User: How does this starting minibinder sit on its target, the NADP-reducing hydrogenase subunit HndA from Clostridium tepidiprofundi?

Starting design: SREFYRKLLKYVREFIENGGNIEDLEKVIDYEELSPLERTIYDLIKELLRQGRPYEALRVVEEQLQ

Target: MGDDYILNERNDYKLHSNKLSNTKLKELDEFIETVPQNQSSLIAVLHKAQKLFGYLPSELQEYIGEKLNVSTANVFGVVTFYSYFTTEPKGKHVISICMGTACFVKGSSDVLNEFERKLGIKAGETTPNGKFTIETIRCIGACGLAPVITIDDKVYGHCTVEMVDKILQNFSE

Here is the predicted structure of the unmutated complex.
């Protein structure tokens, strides 16, 4: 019965108590096996986990702490120290607004402000109904289309404040 | 390796002071020679710089050098 049968703790506990994908957990486990299982790998493992799951819910933080032999409180401290890490899922649609120099000169901040006003949130936030997240990005390489926004990988070039309502109507569900 | 992280530290500091182009960093770093840990940190640093979070990038590199 010894150590050979501990595998079930890792799988059953996480699978039954949360909504984490088994495929993504396997990919995370494979990555963890390639790095030192201690504090020195925590930021990298959190980054990999956020790429895989989109956010870092408490169940995933606990899982990572167990795998790296780091307390859950310590994991939470790191997650909250860096604003890059998020514990909330992104909205169904992610609005990315280019704030690079070319887009800024052509008015991307006015477009950003109008999205914020219409949705009632600031950049970095998600609407209360979970429908939209606003984020800013830099240097996307499409300066000829400035101002540029993207929503779910669709590109909108030459954006103006007046276009915001029309763009949002595409997602009025 | 510590040499890799020292290169990153120097670049991030210069980026903060003078601005920079991520492509310059890509020219001096051979991604295929990096360990899995190093690749993951490298990818994180690039993402933070692209998002306009160079001070978080600086902190990440500093933590790896301790």

Advisor: Its third and fourth helices lie across the target's helical surface around Ile43, Ala44 and His47, and the neighboring stretch from Phe81 to Tyr84. All structures and binding effects here are computed, not measured.

User: What does serine in place of the binder's Glu56 do?

Advisor: Glu56 rests against target Tyr82 and Ser83, hydrogen bonding to Ser83 and to the backbone of Ser83 and Tyr84. The variant is predicted to bind far worse. No reliable pose emerges, probably because serine is too short to keep those bonds.

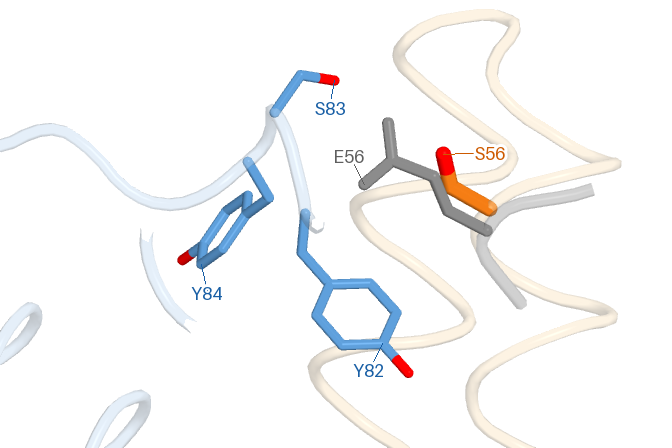
Serine (orange) in place of Glu56 (gray), with target Tyr82, Ser83 and Tyr84 in blue. Only one of the repeated predictions is pictured each time, with dashes for its possible hydrogen bonds; the text follows the consensus of the predictions, so the two can differ.

User: What about valine in place of Leu37, methionine in place of Leu44, glutamine in place of Arg53 and asparagine in place of Gln64?

Advisor: Leu37 contacts target Val35 and Ser41, and Leu44 target His47 and Tyr84; the other two only graze the surface. This trial ranks far lower. Its placement is uncertain, and no single edit can be blamed.

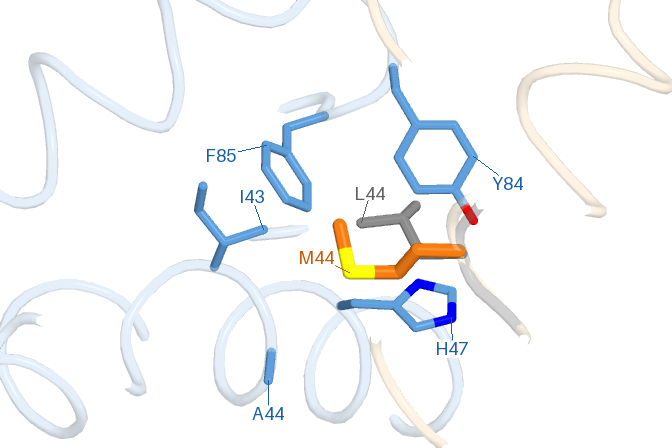
Methionine in place of Leu44, overlaid on the earlier pose near target His47 and Tyr84.

User: And valine in place of Phe15, isoleucine in place of Leu44, arginine in place of Glu47 and phenylalanine in place of Gly52?

Advisor: Leu44 and Glu47 meet target Tyr84, Gly52 brushes target Arg138, and Phe15 has no lasting target contact. The predicted effect is strongly negative. Without a dependable pose, damage to the interface cannot be separated from damage to the fold.

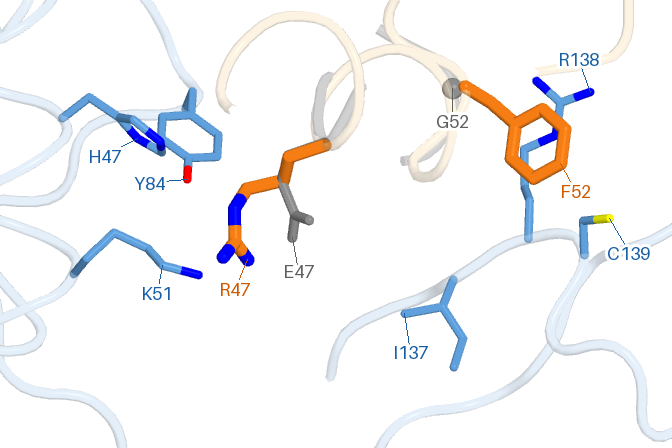
Phenylalanine in place of Gly52 and arginine in place of Glu47, overlaid near target Tyr84 and Arg138.

User: How about isoleucine in place of Leu44, tryptophan in place of both Gly52 and Val60, and tyrosine in place of Arg59?

Advisor: Besides the Leu44 and Gly52 contacts, this involves Arg59 on target Phe81 and Tyr82, and Val60 on target Ile43 and Tyr82. It comes out far behind in the prediction. The pose is unresolved, perhaps because the added rings crowd the interface.

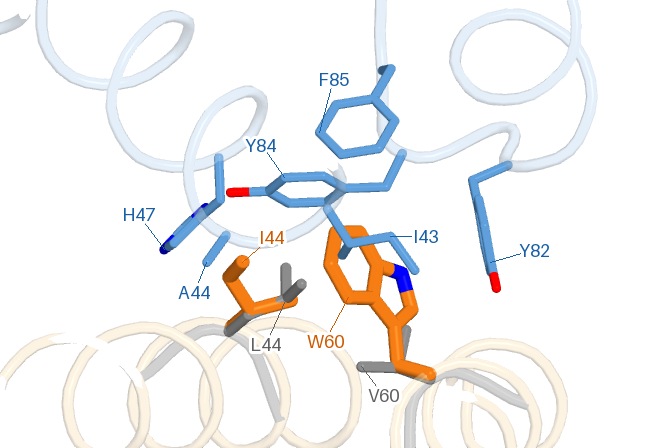
Tryptophan in place of Val60 and isoleucine in place of Leu44, overlaid near target Ile43, Tyr82 and Tyr84.

User: What about glutamate in place of Leu37 alone?

Advisor: Leu37 lies against target Val35 and Ser41. The design is predicted to bind much worse and cannot be placed reliably. Burying a charge beside the target's valine is probably costly.

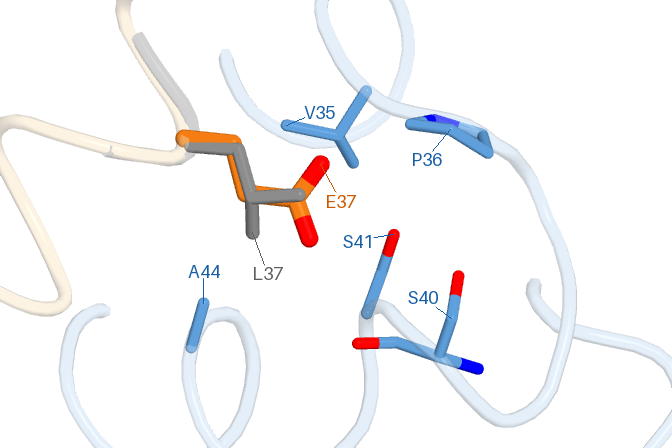
Glutamate in place of Leu37, overlaid near target Val35 and Ser41.

User: And phenylalanine in place of Ile41, with tyrosine in place of Leu44, Arg50 and Arg59?

Advisor: Ile41 touches target Ala44, Leu44 and Arg59 meet the target's aromatic rings, and Arg50 skims target Arg138. The variant ranks far lower. It has no clear pose; larger side chains may not fit at binder positions 41 and 44, though neither edit is isolated.

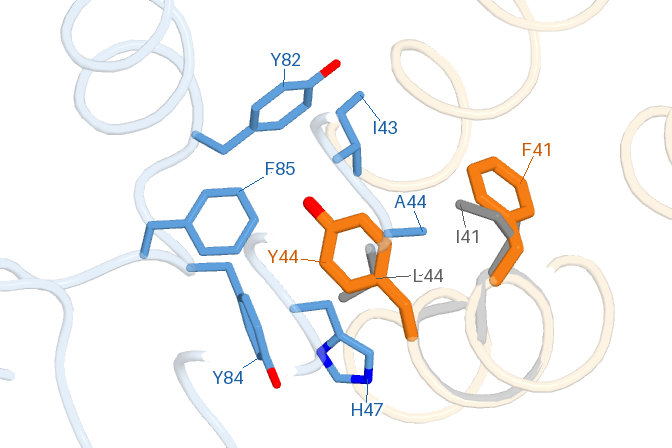
Tyrosine in place of Leu44 and phenylalanine in place of Ile41, overlaid near target Ala44, His47 and Tyr84.

User: What does isoleucine in place of Glu63 do?

Advisor: Glu63 leans on target Ile43. The predicted effect is large and negative, leaving no trustworthy pose. That contact does not explain the result, since isoleucine would seem to suit a nonpolar neighbor.

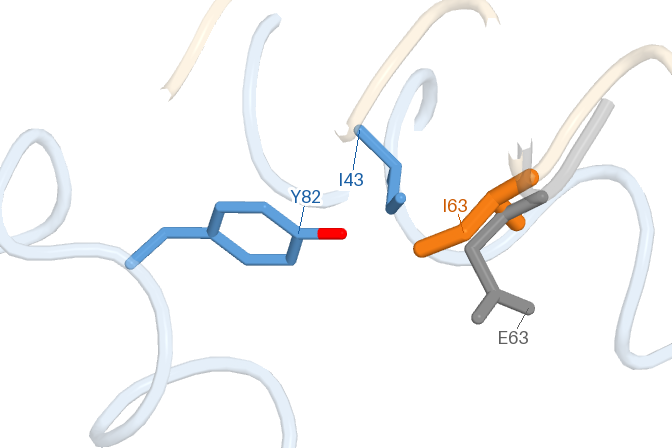
Isoleucine in place of Glu63, with target Ile43 and Tyr82.

User: And lysine in place of the binder's Asp43?

Advisor: Asp43 only grazes target His47. The edit comes out far behind in the prediction, with no settled placement. A positive charge may be unwelcome near the target helix carrying Lys48 and Lys51.

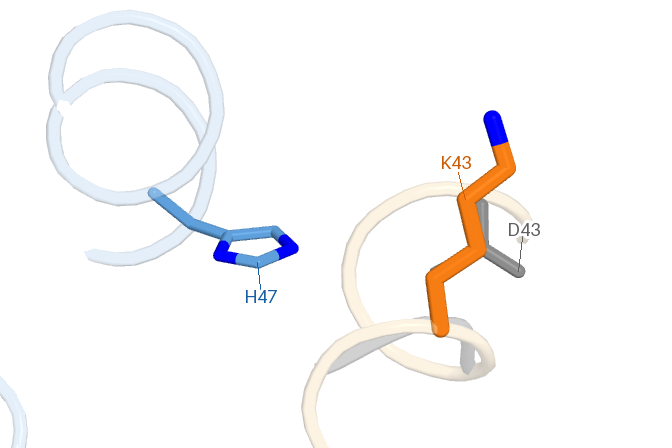
Lysine in place of Asp43, overlaid near target His47.

User: What about isoleucine in place of Leu44, glutamine in place of Glu47, and lysine in place of both Arg53 and Glu63?

Advisor: Leu44, Glu47 and, faintly, Arg53 touch target Tyr84, while Glu63 meets target Ile43. This trial ranks much lower. New contacts cannot be assigned, and either altered packing or lost negative charge could contribute.

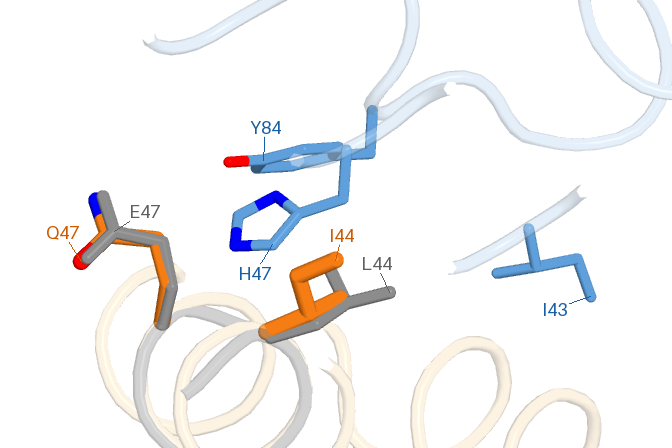
Isoleucine in place of Leu44 and glutamine in place of Glu47, overlaid near target His47 and Tyr84.

User: How about serine in place of Leu37, isoleucine in place of both Glu47 and Glu56, and glutamate in place of Gly52?

Advisor: Leu37 covers target Val35, both glutamates engage target Tyr84, and Gly52 lies by target Arg138. The variant is predicted to bind far worse. Its pose is uncertain, plausibly because both leucine's packing and Glu56's hydrogen bonding group are removed.

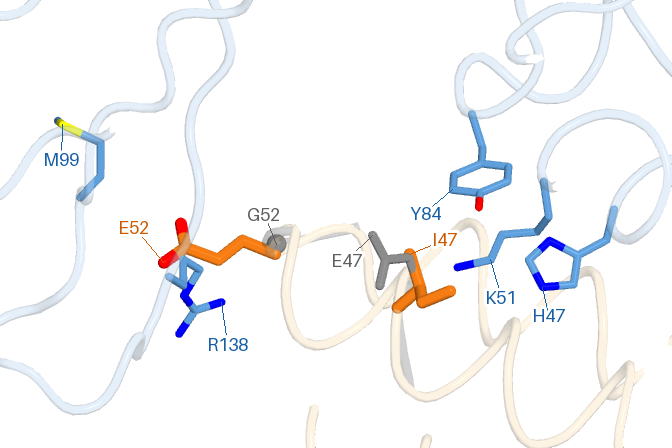
Isoleucine in place of Glu47 and glutamate in place of Gly52, overlaid near target Tyr84 and Arg138.

User: And methionine in place of the binder's Pro36, isoleucine in place of Thr40, threonine in place of Leu44 and leucine in place of Glu56?

Advisor: Pro36 meets target Thr34, and Thr40 target Phe31, Ala44 and His47; Leu44 and Glu56 engage target Tyr84. The predicted effect is strongly negative, without a dependable pose. Leucine cannot make glutamate's side-chain hydrogen bonds, one possible cause among several.

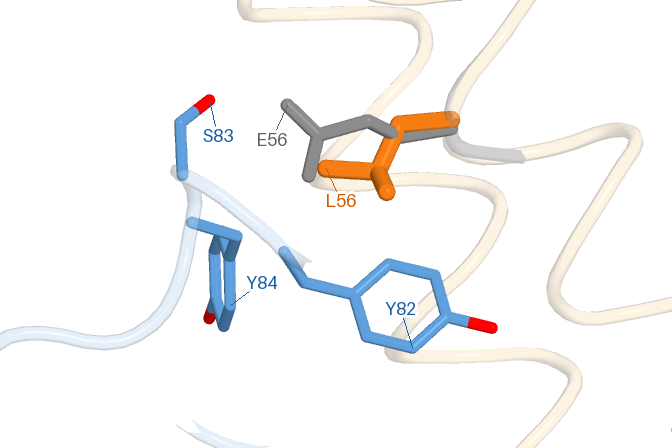
Leucine in place of Glu56, overlaid near target Tyr82, Ser83 and Tyr84.

User: What does glycine in place of Glu47 do?

Advisor: Glu47 rests on target Tyr84. The design ranks far lower and lacks a reliable placement. Glycine removes the contacting side chain and may also loosen the third helix.

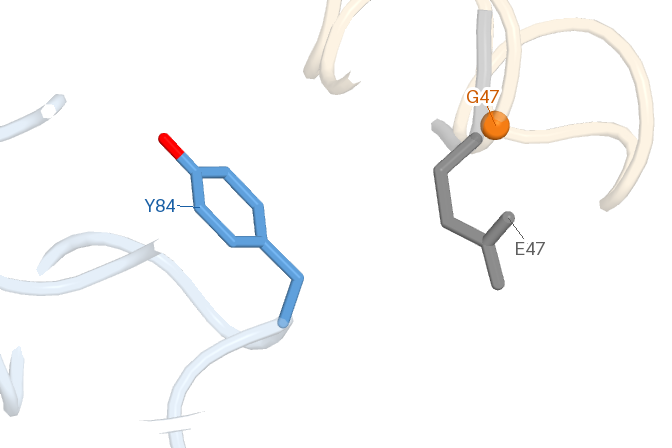
Glycine in place of Glu47, with target Tyr84.

User: And glycine in place of the binder's Pro36?

Advisor: Pro36, early in the third helix, touches target Thr34. This comes out far behind in the prediction, with its pose unresolved. Proline's ring probably supplies packing or rigidity that glycine lacks.

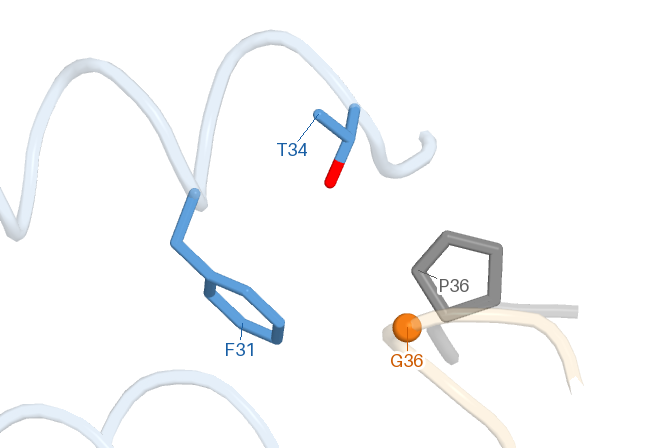
Glycine in place of binder Pro36, with target Phe31 and Thr34.

User: What about tyrosine in place of Leu37, valine in place of Ile41, leucine in place of Arg53 and threonine in place of Glu56?

Advisor: Leu37 and Ile41 cover target Val35, Ser41 and Ala44; Glu56 bonds to target Ser83 and Tyr84, which Arg53 brushes. The variant is predicted to bind much worse. No clear pose emerges, perhaps because both patches are disturbed together.

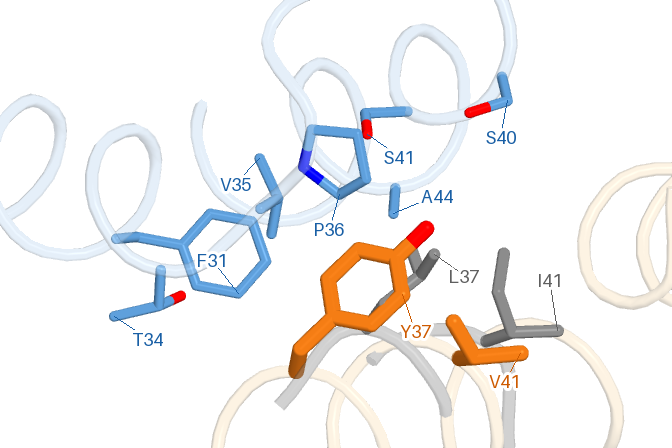
Tyrosine in place of Leu37 and valine in place of Ile41, with target Val35, Ser41 and Ala44.

User: What does alanine in place of Pro54 do?

Advisor: Pro54, in the fourth helix, has no lasting target contact. The edit is predicted to bind better and is carried forward in the best design so far. Alanine makes no steady contact either, but neighboring Arg53 now rests against target Tyr84. Removing proline may let the preceding loop settle closer.

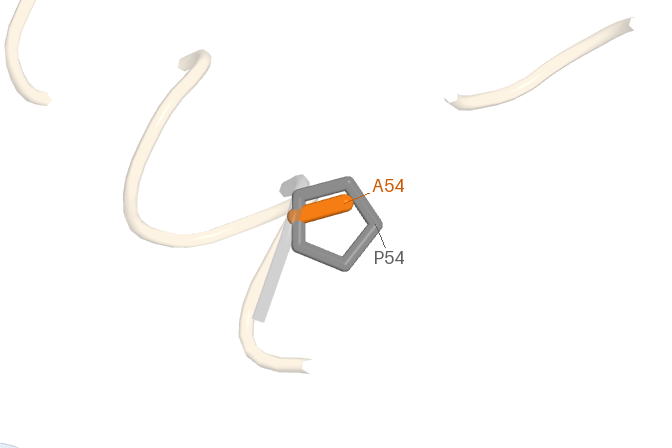
Alanine in place of Pro54, with no target residue close enough to draw.

User: On that design, what about glutamate in place of Leu37, lysine in place of Arg53, tyrosine in place of Glu56 and leucine in place of Arg59?

Advisor: Leu37 meets target Val35 and Ser41, Arg53 and Glu56 hydrogen bond to target Ser83, and Arg59 lies on target Phe81 and Tyr82. This ranks far lower than the best design so far. It has no reliable pose; glutamate at position 37, unfavorable alone earlier, may be sufficient cause.

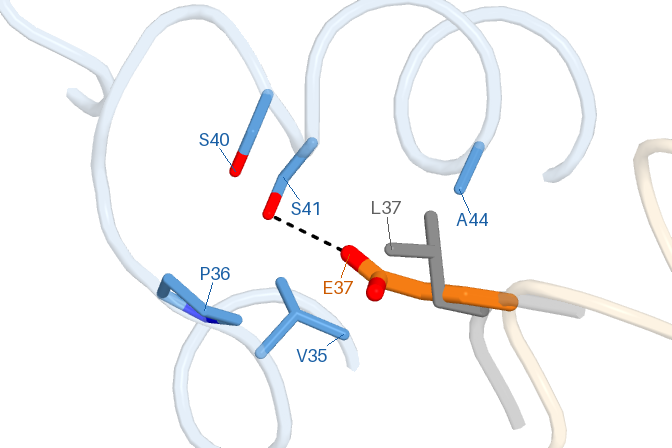
Glutamate in place of Leu37, with target Val35 and Ser41.

User: And valine in place of Ile22, glutamate in place of both Thr40 and Tyr55, and methionine in place of Leu48?

Advisor: Thr40 touches target Phe31, Ala44 and His47, and Leu48 target Tyr84; Ile22 and Tyr55 have no steady target contact. The predicted effect is positive, and these edits are kept.

Glu40 retains threonine's contacts, reaches target Lys48, hydrogen bonds to that residue's backbone and to target His47, and forms a salt bridge with target Lys51. Met48 stays on target Tyr84, while Val22 and Glu55 remain off the interface. Glu47 trades packing against target Tyr84 for a hydrogen bond to target His47. Glu63 leaves target Ile43, and Arg50 loses a backbone hydrogen bond with target Arg138. Glu40's polar contacts plausibly explain the gain, but no trial isolates them.

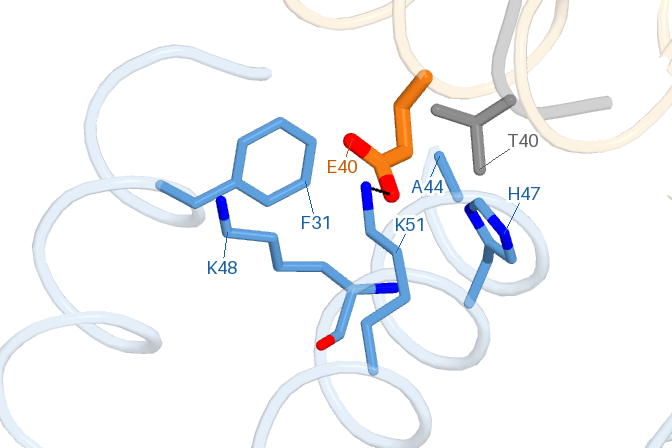
Glutamate in place of Thr40, with target Phe31, Ala44, His47, Lys48 and Lys51.

User: Which design is best overall?

Advisor: The one carrying Val22, Glu40, Met48, Ala54 and Glu55. It is predicted to bind far better than the start, with a confidently modelled interface.

Final design: SREFYRKLLKYVREFIENGGNVEDLEKVIDYEELSPLEREIYDLIKEMLRQGRAEEALRVVEEQLQ

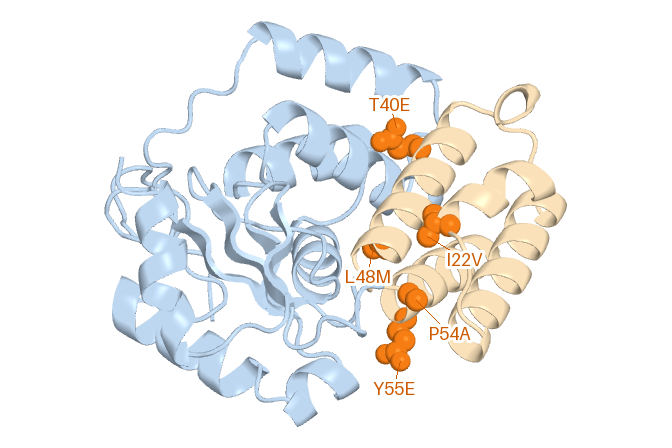
The final complex, with the target pale blue, the binder pale orange and the changed side chains as orange spheres.

User: What does this target want from a binder?

Advisor: The predictions favor nonpolar packing from binder Pro36, Leu37, Ile41, Leu44 and Val60, with leucine or methionine at 48 against target Tyr84. Of these, only positions 36 and 37 are tested alone.

Around that surface they favor long polar side chains: Glu56 and Arg53 at target Ser83 and Tyr84, Glu47 bonding to target His47 and Tyr84, Arg59 along target Phe81 and Tyr82, and probably Glu40 facing target Lys51. Alanine is preferred to proline at binder position 54.

They disfavor glycine at binder positions 36 or 47, glutamate at 37, lysine at 43, serine at 56 and isoleucine at 63. Adding aromatic bulk at the interface also looks unfavorable, though that evidence comes only from combined edits.